# Reviewing a nanobody against cork oak ribonuclease 3-like protein 2

The target was ribonuclease 3-like protein 2 from Quercus suber, and the sequence used may represent just one domain. The site comprised one face of a helix, a neighbouring strand and nearby loops.

Target sequence: MPTNVGRLDFSFGLNKSFEIDGAKQKLHELCGKKKWPKPIYSLEKDEGPPQDKKYVSSVQIPTVDDILYIEGDEKSTVKEAQNSAASWIICALQESNYL

Starting nanobody (VHH): DVQLVESGGGLVNPGGSLRLSCAASGRTFSVNTMGWFRQAPGKEREFVVAISYNGKTYDAVSLEGRFTISRDNAKNTVYLQINSLRPEDTAVYYCASASPFNRRSYSEEEAYDYWGQGTLVTVSS

Predicted complex (target, then binder):
């Protein structure tokens, strides 16, 4: 049975943002339940002038069987970029039946 | 699993435009990267363009930006807009789907797990 009781609408719009509130914490808890390593975030893009910064974060979970990796959406802060990456990897895990 | 069915191919005049559609079904469409490839007669299949789950696009540089990919989530459909058609664009065009956890470049056929049957585009000479 799936252990995840909540799911955002993944109607899959280009340029439609979806975000899971508190996705980083939710991903951390999910990794604990699965006995997976803690997620690792990396800054993949850091561009633009100080008043118009553009960040992209990735997230990686190096399980014993696979390295699970997703890049998030471009955001104006690192925190938002990390939350986006976490949101997308949770979605991908649900859709790929890892949960 | 994902099932892909291409449509919209046909005969067009040089300089014209054409929009191909790829109807996708299956539970993983939302998070997959979708790509278009083509195979001209007597040639190997080559990468055209791809779009990731978050809207990032990947283009074959040699095609000079004449090929634009988009996706419409309400219809579970990916489109390929082909502009300024040339006779060398004559090919069978294939839609393909790759896992979000794919580790290969999206320009590589090996990145893609599911393929459509293709749709023929013929540009008159």
């Amino acid at each position: 049975m799936p252990t995840n009781v909540g799911r955002l609408d993944f109607s899959f719009g280009l340029n439609k943002s979806f975000e899971i509130d508190g996705a980083k914490q939710k991903l951390h808890e999910l990794c604990g339940k699965k006995k997976w390593p803690k997620p690792i975030y990396s800054l993949e893009k850091d561009e633009g002038p100080p008043q118009d910064k553009k960040y992209v974060s990735s997230v990686q979970i190096p399980t014993v069987d696979d390295i699970l990796y997703i890049e998030g959406d471009e955001k104006s802060t690192v925190k938002e970029a990390q939350n986006s990456a976490a949101s997308w990897i949770i979605c991908a895990l649900q859709e790929s039946n890892y949960l | 699993d994902v099932q892909l069915v291409e449509s919209g191919g046909g005969l067009v005049n040089p300089g014209g435009s054409l929009r191909l559609s790829c109807a996708a079904s299956g539970r993983t469409f939302s998070v997959n990267t979708m790509g278009w490839f083509r195979q001209a007669p007597g040639k190997e299949r080559e990468f055209v363009v791809a779009i990731s789950y978050n809207g990032k696009t990947y283009d074959a540089v040699s095609l000079e930006g004449r090929f634009t990919i988009s996706r419409d989530n309400a219809k579970n459909t990916v489109y390929l807009q082909i502009n300024s058609l040339r006779p060398e664009d004559t090919a069978v065009y294939y839609c393909a789907s790759a896992s979000p956890f794919n580790r290969r470049s999206y320009s590589e056929e090996e990145a893609y797990d599911y393929w459509g049957q293709g749709t023929l585009v013929t540009v008159s000479s």

Structures and outcomes alike were computed, with each effect inferred by comparing modelled interfaces, and nothing was measured. Residues are numbered sequentially along each chain, without an antibody scheme. Every mutation was made in the binder and compared with the reference, meaning the best design up to that point.

Initially, the binder's Thr28, Val31 and Pro100 rested on the target helix, while its Tyr53 and Phe101 bridged helix and strand.

## 1. Lys56 to Ser

With Lys56 changed to Ser in CDR2, the complex was predicted to hold about as well as before. Neither side chain contacted the target consistently, so shortening it probably cost little. The pose shifted and binder Arg27 met target Asn97, but the starting design remained the reference.

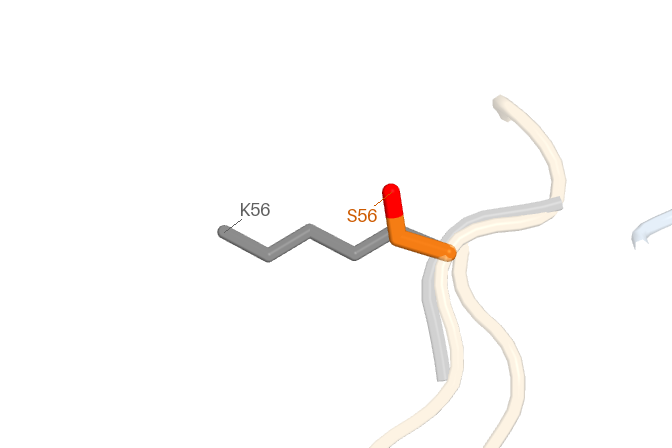
Lys56 to Ser, with the old binder overlaid on the new pose, the old side chain gray, the new one orange and no target residue (otherwise blue) close enough to draw. Throughout, dashed lines are the polar contacts of just the one model drawn; the description keeps to bonds found in a majority of the models.

## 2. Tyr53 to His

Following Tyr53 to His in CDR2, the binder was predicted to bind more strongly. Both rings packed against target Ile70 and Trp88 and hydrogen-bonded to the backbone of target Glu71. The smaller ring may have fitted more comfortably between strand and helix, although the pose also moved and binder Phe101 lost target Ile70. This mutant became the reference.

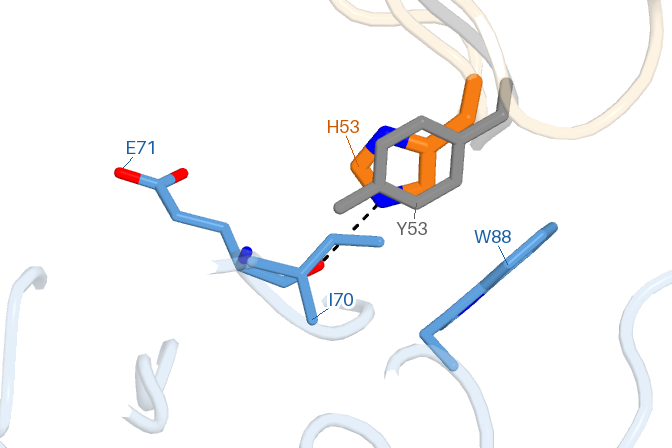
Tyr53 to His, with target Ile70, Glu71 and Trp88.

## 3. Asn54 to Gly

Incorporating Asn54 to Gly in CDR2 reduced predicted affinity. In the reference, Asn54 hydrogen-bonded to the backbone of target Gly72, whereas glycine only grazed target Asp73. Losing that polar anchor probably explained the decline, and Asn54 was kept.

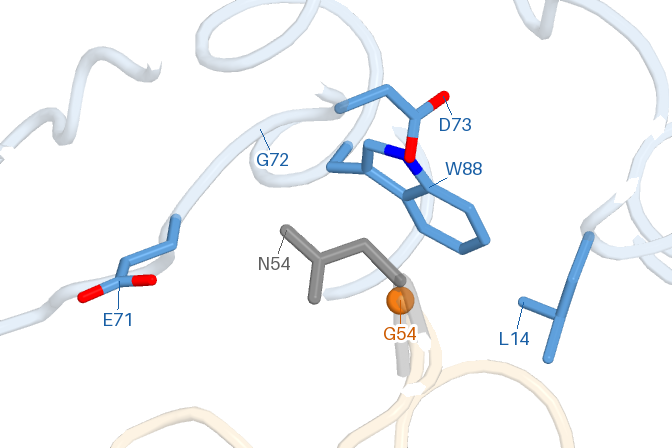
Asn54 to Gly, with target Glu71, Gly72, Asp73 and Trp88.

## 4. Asn54 to Asp

Owing to Asn54 to Asp, the modelled complex weakened greatly, and no reliable pose emerged. Aspartate matches asparagine in size but lacks its hydrogen-donating amide, which may have been needed at target Gly72. Its negative charge might also have been unwelcome near target Glu71 and Asp73.

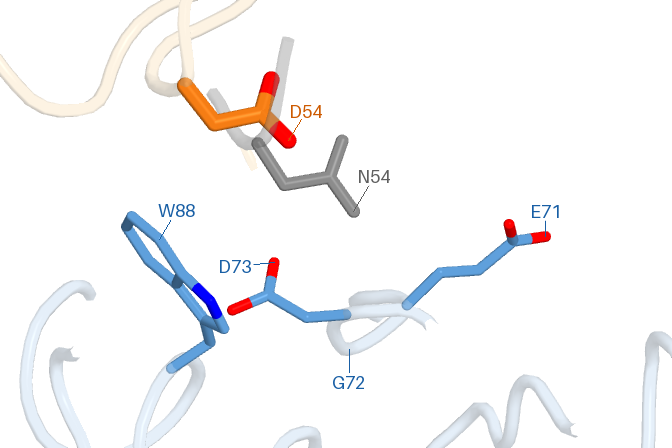
Asn54 to Asp, with target Glu71, Gly72, Asp73 and Trp88.

## 5. Ser30 to Lys

After Ser30 to Lys in CDR1, the binder was expected to bind about as strongly as before. Serine had only brushed target Phe10 and Trp88, while lysine packed against target Glu95 and formed a salt bridge with it. Exposed ion pairs often barely repay the cost of displacing water, which may have applied here. Ser30 stayed.

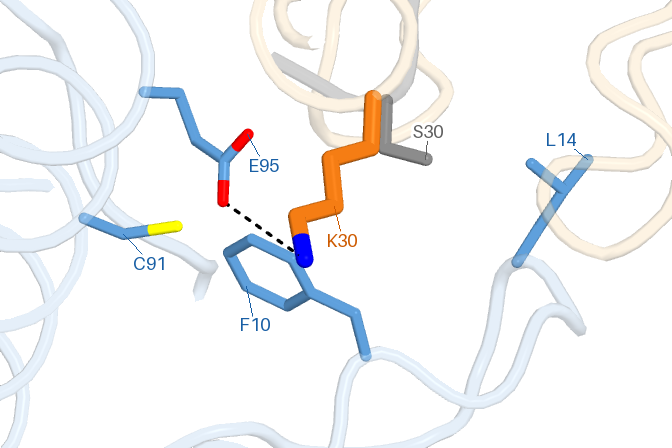
Ser30 to Lys, with target Phe10, Leu14, Cys91 and Glu95.

## 6. Thr28 to Tyr

Introducing Thr28 to Tyr in CDR1 left predicted affinity essentially unaltered. Tyrosine retained threonine's contact with target Glu95 and also reached target Ser96. This polar end of the helix apparently offered little reward for an aromatic ring, and the reference stood.

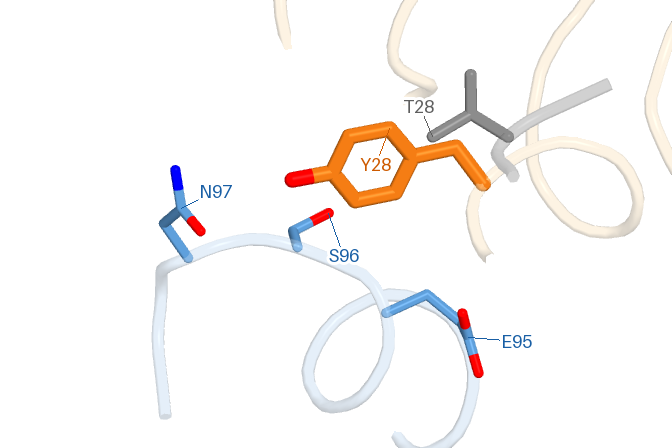
Thr28 to Tyr, with target Glu95, Ser96 and Asn97.

## 7. Val31 to Arg

As a result of Val31 to Arg in CDR1, the computed complex weakened. Valine had sat against target Trp88, Cys91, Ala92 and Glu95. Arginine kept these, reached target Phe12 and added a backbone hydrogen bond to Glu95.

As the pose shifted, binder Arg27 and Ser30 hydrogen-bonded to target Asn97 and Glu95 respectively, but binder Asn54 traded its bond to target Gly72 for packing on Trp88. The long side chain may have disturbed the fit more than the new contacts could repay, so Val31 was retained.

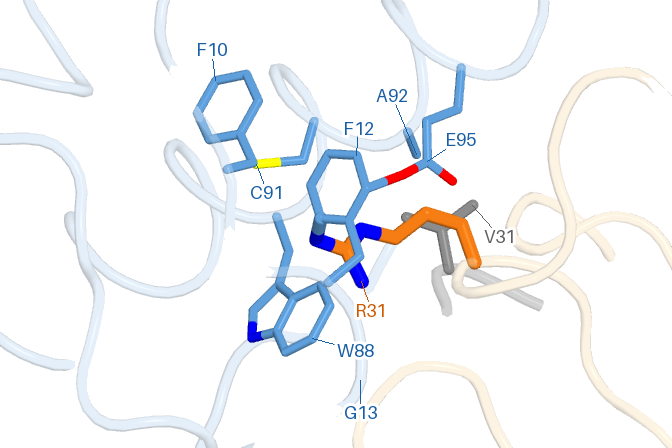
Val31 to Arg, with target Phe12, Trp88, Cys91, Ala92 and Glu95.

## 8. Phe101 to Val

Following Phe101 to Val in CDR3, predicted binding was about as strong as before. Phenylalanine had occupied a hydrophobic patch of target Leu68, Ala92, Leu93 and Tyr98, while valine met target Asp66 instead.

In the altered pose, binder Pro100 and Asn102 made backbone-to-backbone hydrogen bonds with target Tyr69 and Ile67 respectively, and binder Asn54 bonded to target Asp73. Pairing along the strand may have offset the lost packing. The reference was unchanged.

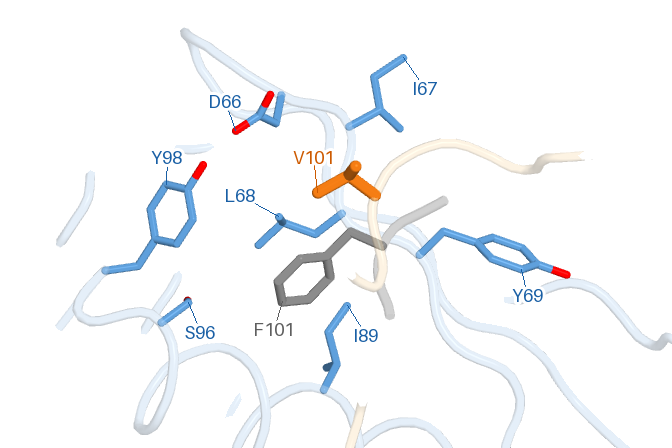
Phe101 to Val, with target Asp66, Ile67, Leu68, Tyr69 and Tyr98.

## 9. Asn54 to Tyr

Incorporating Asn54 to Tyr sharply lowered predicted affinity, and the mutant could not be placed with confidence. Although tyrosine can donate a hydrogen bond, its hydroxyl lies at the far end of a bulky ring, probably too far out to replace the amide at target Gly72.

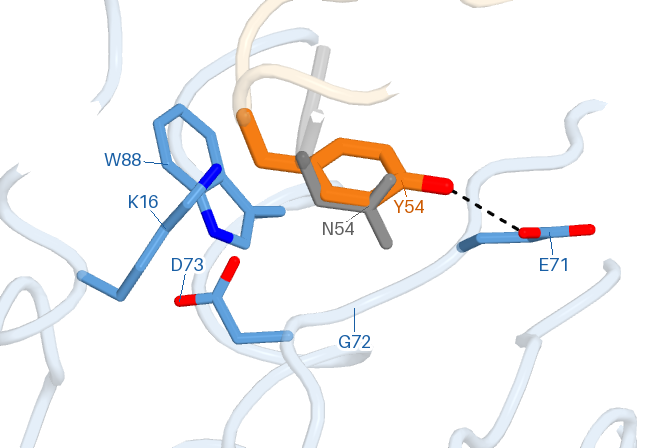
Asn54 to Tyr, with target Glu71, Gly72, Asp73 and Trp88.

## 10. Lys56 to Tyr

Owing to Lys56 to Tyr, the complex was predicted to weaken. Lysine lay just within reach of target Glu71 in this reference, and tyrosine only skimmed target Lys45. Such marginal contacts did not explain the loss, especially as serine had been tolerated in the starting design. Lys56 stayed.

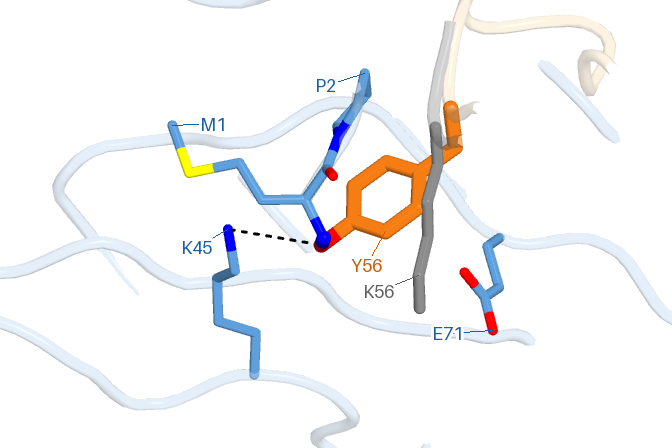
Lys56 to Tyr, with target Lys45 and Glu71.

## 11. Val31 to Trp

After Val31 to Trp, the binder was expected to bind far more weakly. Valine's packing on target Trp88, Cys91, Ala92 and Glu95 gave way to an uncertain pose. The indole was plausibly too large for a position so close to the helix.

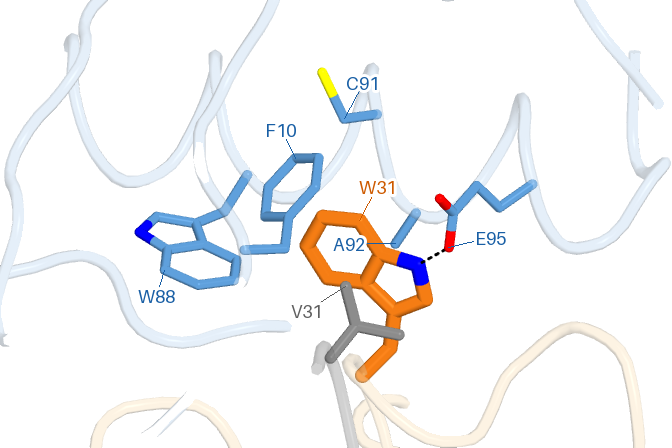
Val31 to Trp, with target Trp88, Cys91, Ala92 and Glu95.

## 12. Asn54 to Phe

Introducing Asn54 to Phe cut predicted affinity severely and yielded no dependable pose. A phenyl ring cannot reproduce the hydrogen bond to target Gly72. Together with glycine, aspartate and tyrosine, it suggested a need for a compact, neutral, polar side chain here.

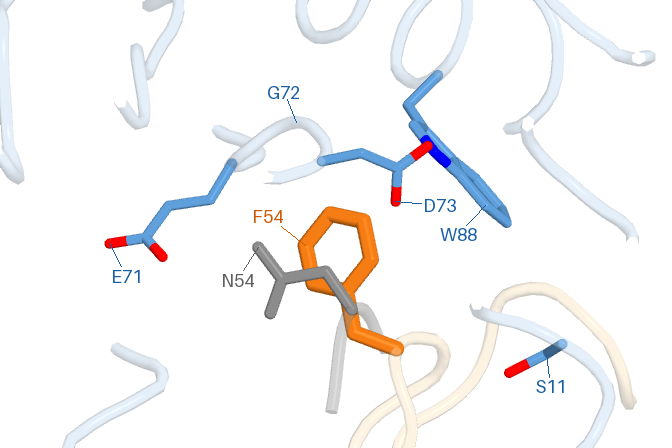
Asn54 to Phe, with target Glu71, Gly72, Asp73 and Trp88.

## 13. Val31 to Phe

With Val31 changed to Phe, the modelled complex weakened. The ring touched the same target residues as valine, namely Trp88, Cys91, Ala92 and Glu95. Its extra bulk found no new partner and may have forced a poorer fit, so the mutation was dropped.

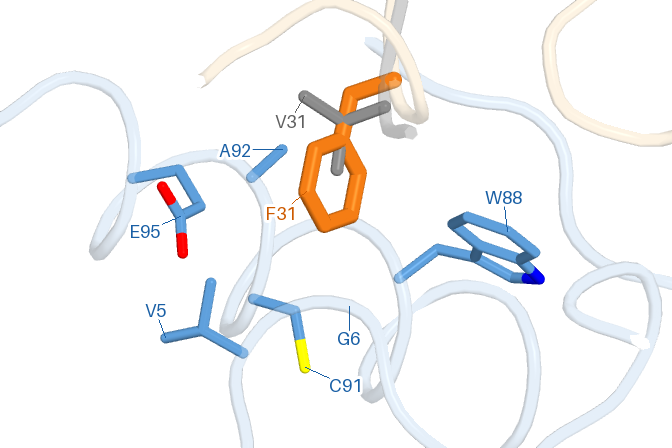
Val31 to Phe, with target Trp88, Cys91, Ala92 and Glu95.

## 14. Phe101 to Leu

Following Phe101 to Leu, the binder was predicted to bind about as tightly as the reference. Leucine preserved the contacts with target Leu68, Ala92, Leu93 and Tyr98, reached target Ile89 and made a backbone-to-backbone hydrogen bond with target Tyr69. The patch apparently did not require an aromatic ring, but without a gain Phe101 was kept.

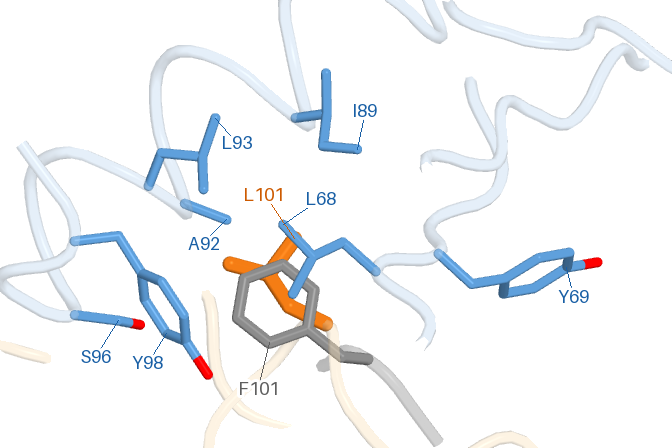
Phe101 to Leu, with target Leu68, Tyr69, Ile89, Ala92, Leu93 and Tyr98.

## 15. Val31 to Leu

Incorporating Val31 to Leu reduced computed affinity and left the pose in doubt. Leucine is hydrophobic like valine, but is one carbon longer and branches farther from the backbone. Even that difference may have spoiled the fit around target Cys91 and Ala92, and Val31 remained.

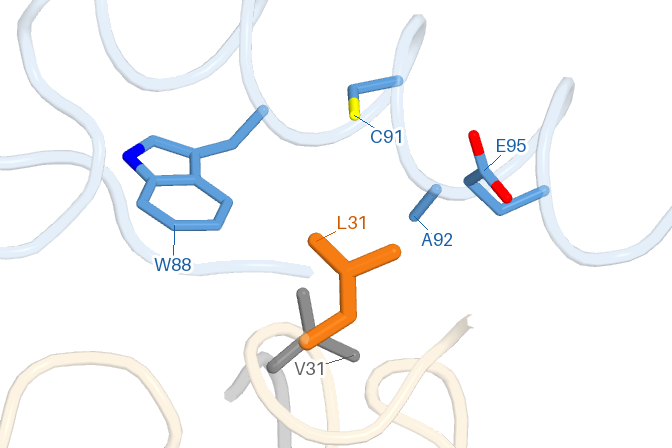
Val31 to Leu, with target Trp88, Cys91, Ala92 and Glu95.

## 16. His53 to Asn

With His53 changed to Asn, the complex was expected to hold much as before. Asparagine reproduced both the packing on target Ile70 and Trp88 and the hydrogen bond to the target's Glu71 backbone. A polar side chain smaller than tyrosine seemed sufficient, with or without a ring. His53 stayed in the reference.

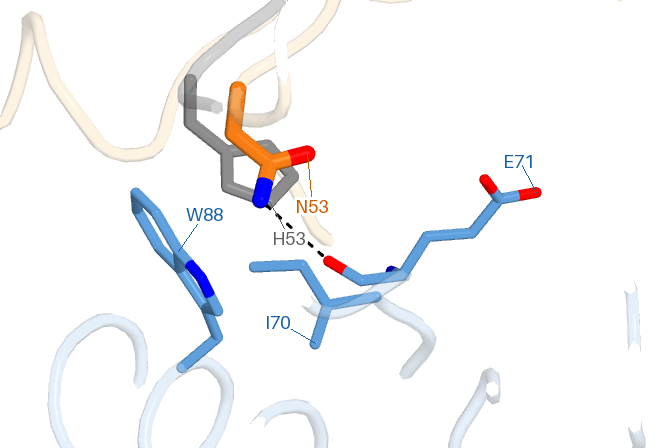
His53 to Asn, with target Ile70, Glu71 and Trp88.

## 17. Gly55 to Arg

Following Gly55 to Arg in CDR2, predicted binding grew stronger. Neither residue made a lasting contact with the target, so contacts did not account for the gain. A change in loop shape or distant attraction to acidic target residues was possible but unproven. This mutant became the reference, carrying His53 and Arg55.

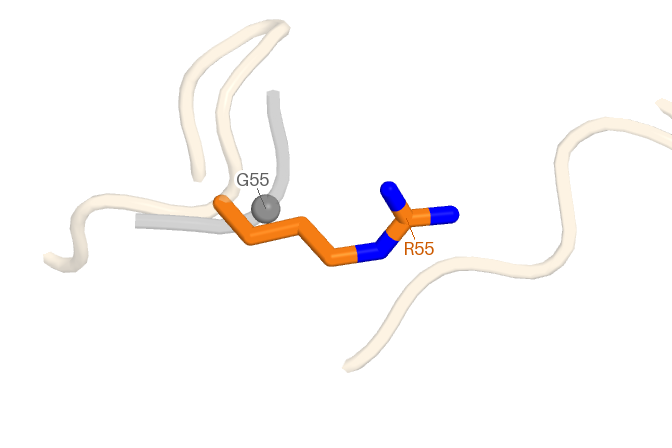
Gly55 to Arg, with no target residue close enough to draw.

## 18. Thr28 to Asp

Introducing Thr28 to Asp boosted predicted affinity. Threonine had leaned on target Glu95, whereas aspartate lay against Thr3 in the target's N-terminal loop. Like charges may have steered it away from Glu95 and favored a better pose, though the single new contact explained little. Asp28 joined the reference.

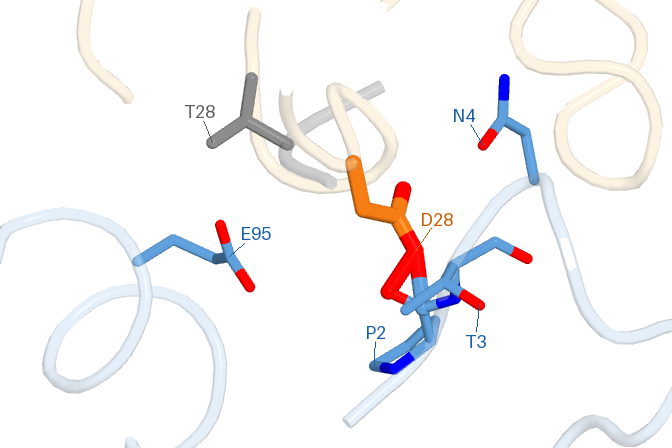
Thr28 to Asp, with target Pro2, Thr3, Asn4 and Glu95.

## 19. Asp28 to Trp

Owing to Asp28 to Trp, the computed complex weakened greatly. The contact with target Thr3 disappeared, and the indole made only glancing contact with target Phe10 and Glu95. Tyrosine had been tolerated in an earlier reference, so the loss probably reflected the removal of aspartate as well as a poorly seated ring. Asp28 was kept.

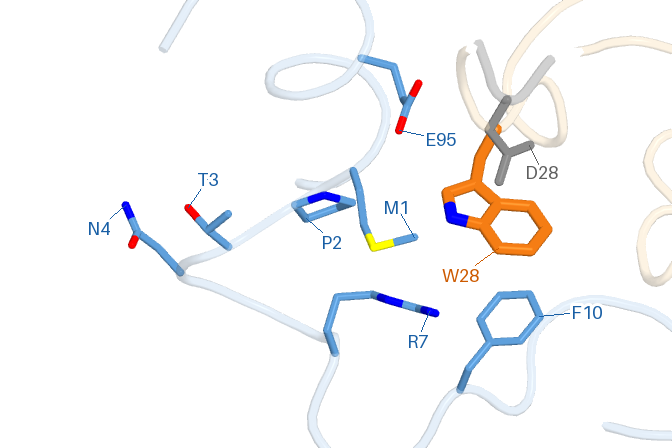
Asp28 to Trp, with target Thr3, Phe10 and Glu95.

## The final design and what the target wants

The best design was mutant 18, which combined Tyr53 to His, Gly55 to Arg and Thr28 to Asp. It was predicted to bind far better than the start, with moderate confidence in the interface.

Final sequence: DVQLVESGGGLVNPGGSLRLSCAASGRDFSVNTMGWFRQAPGKEREFVVAISHNRKTYDAVSLEGRFTISRDNAKNTVYLQINSLRPEDTAVYYCASASPFNRRSYSEEEAYDYWGQGTLVTVSS

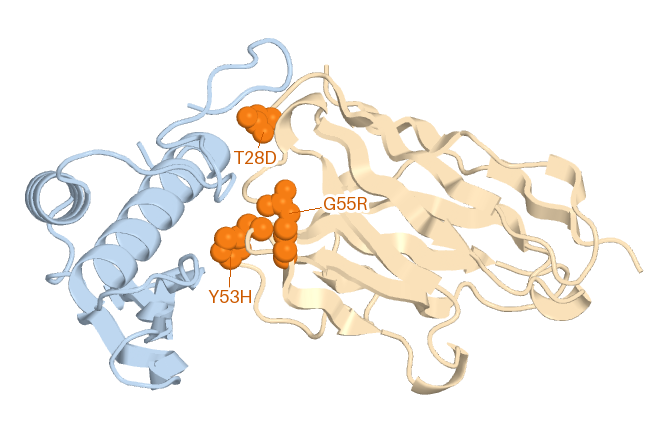
The whole final complex, with the target pale blue, the binder pale orange and the side chains that differ from the start as orange spheres.

On the target helix, the predictions favored a small hydrophobic valine at binder position 31, against target Trp88, Cys91, Ala92 and Glu95. Beside the strand, they favored histidine or asparagine at binder position 53 and asparagine at 54, hydrogen-bonding to the backbones of target Glu71 and Gly72 respectively.

In CDR3, Phe101 covered the hydrophobic patch around target Leu68, Ile89, Ala92, Leu93 and Tyr98. Leucine served equally well there, as did valine through different contacts. The binder's Pro100 rested on target Ala92 and its Arg103 bonded to the backbone of target Ile67, though neither was varied. At the margins, the predictions preferred Asp28 and Arg55 in the binder, for less certain reasons.

They disfavored every larger residue tried at binder position 31, every replacement tried for Asn54, tryptophan at 28 and tyrosine at 56. Overall, they favored compact side chains that fitted the helix and satisfied the target's backbone, while extra contacts alone brought no dependable gain.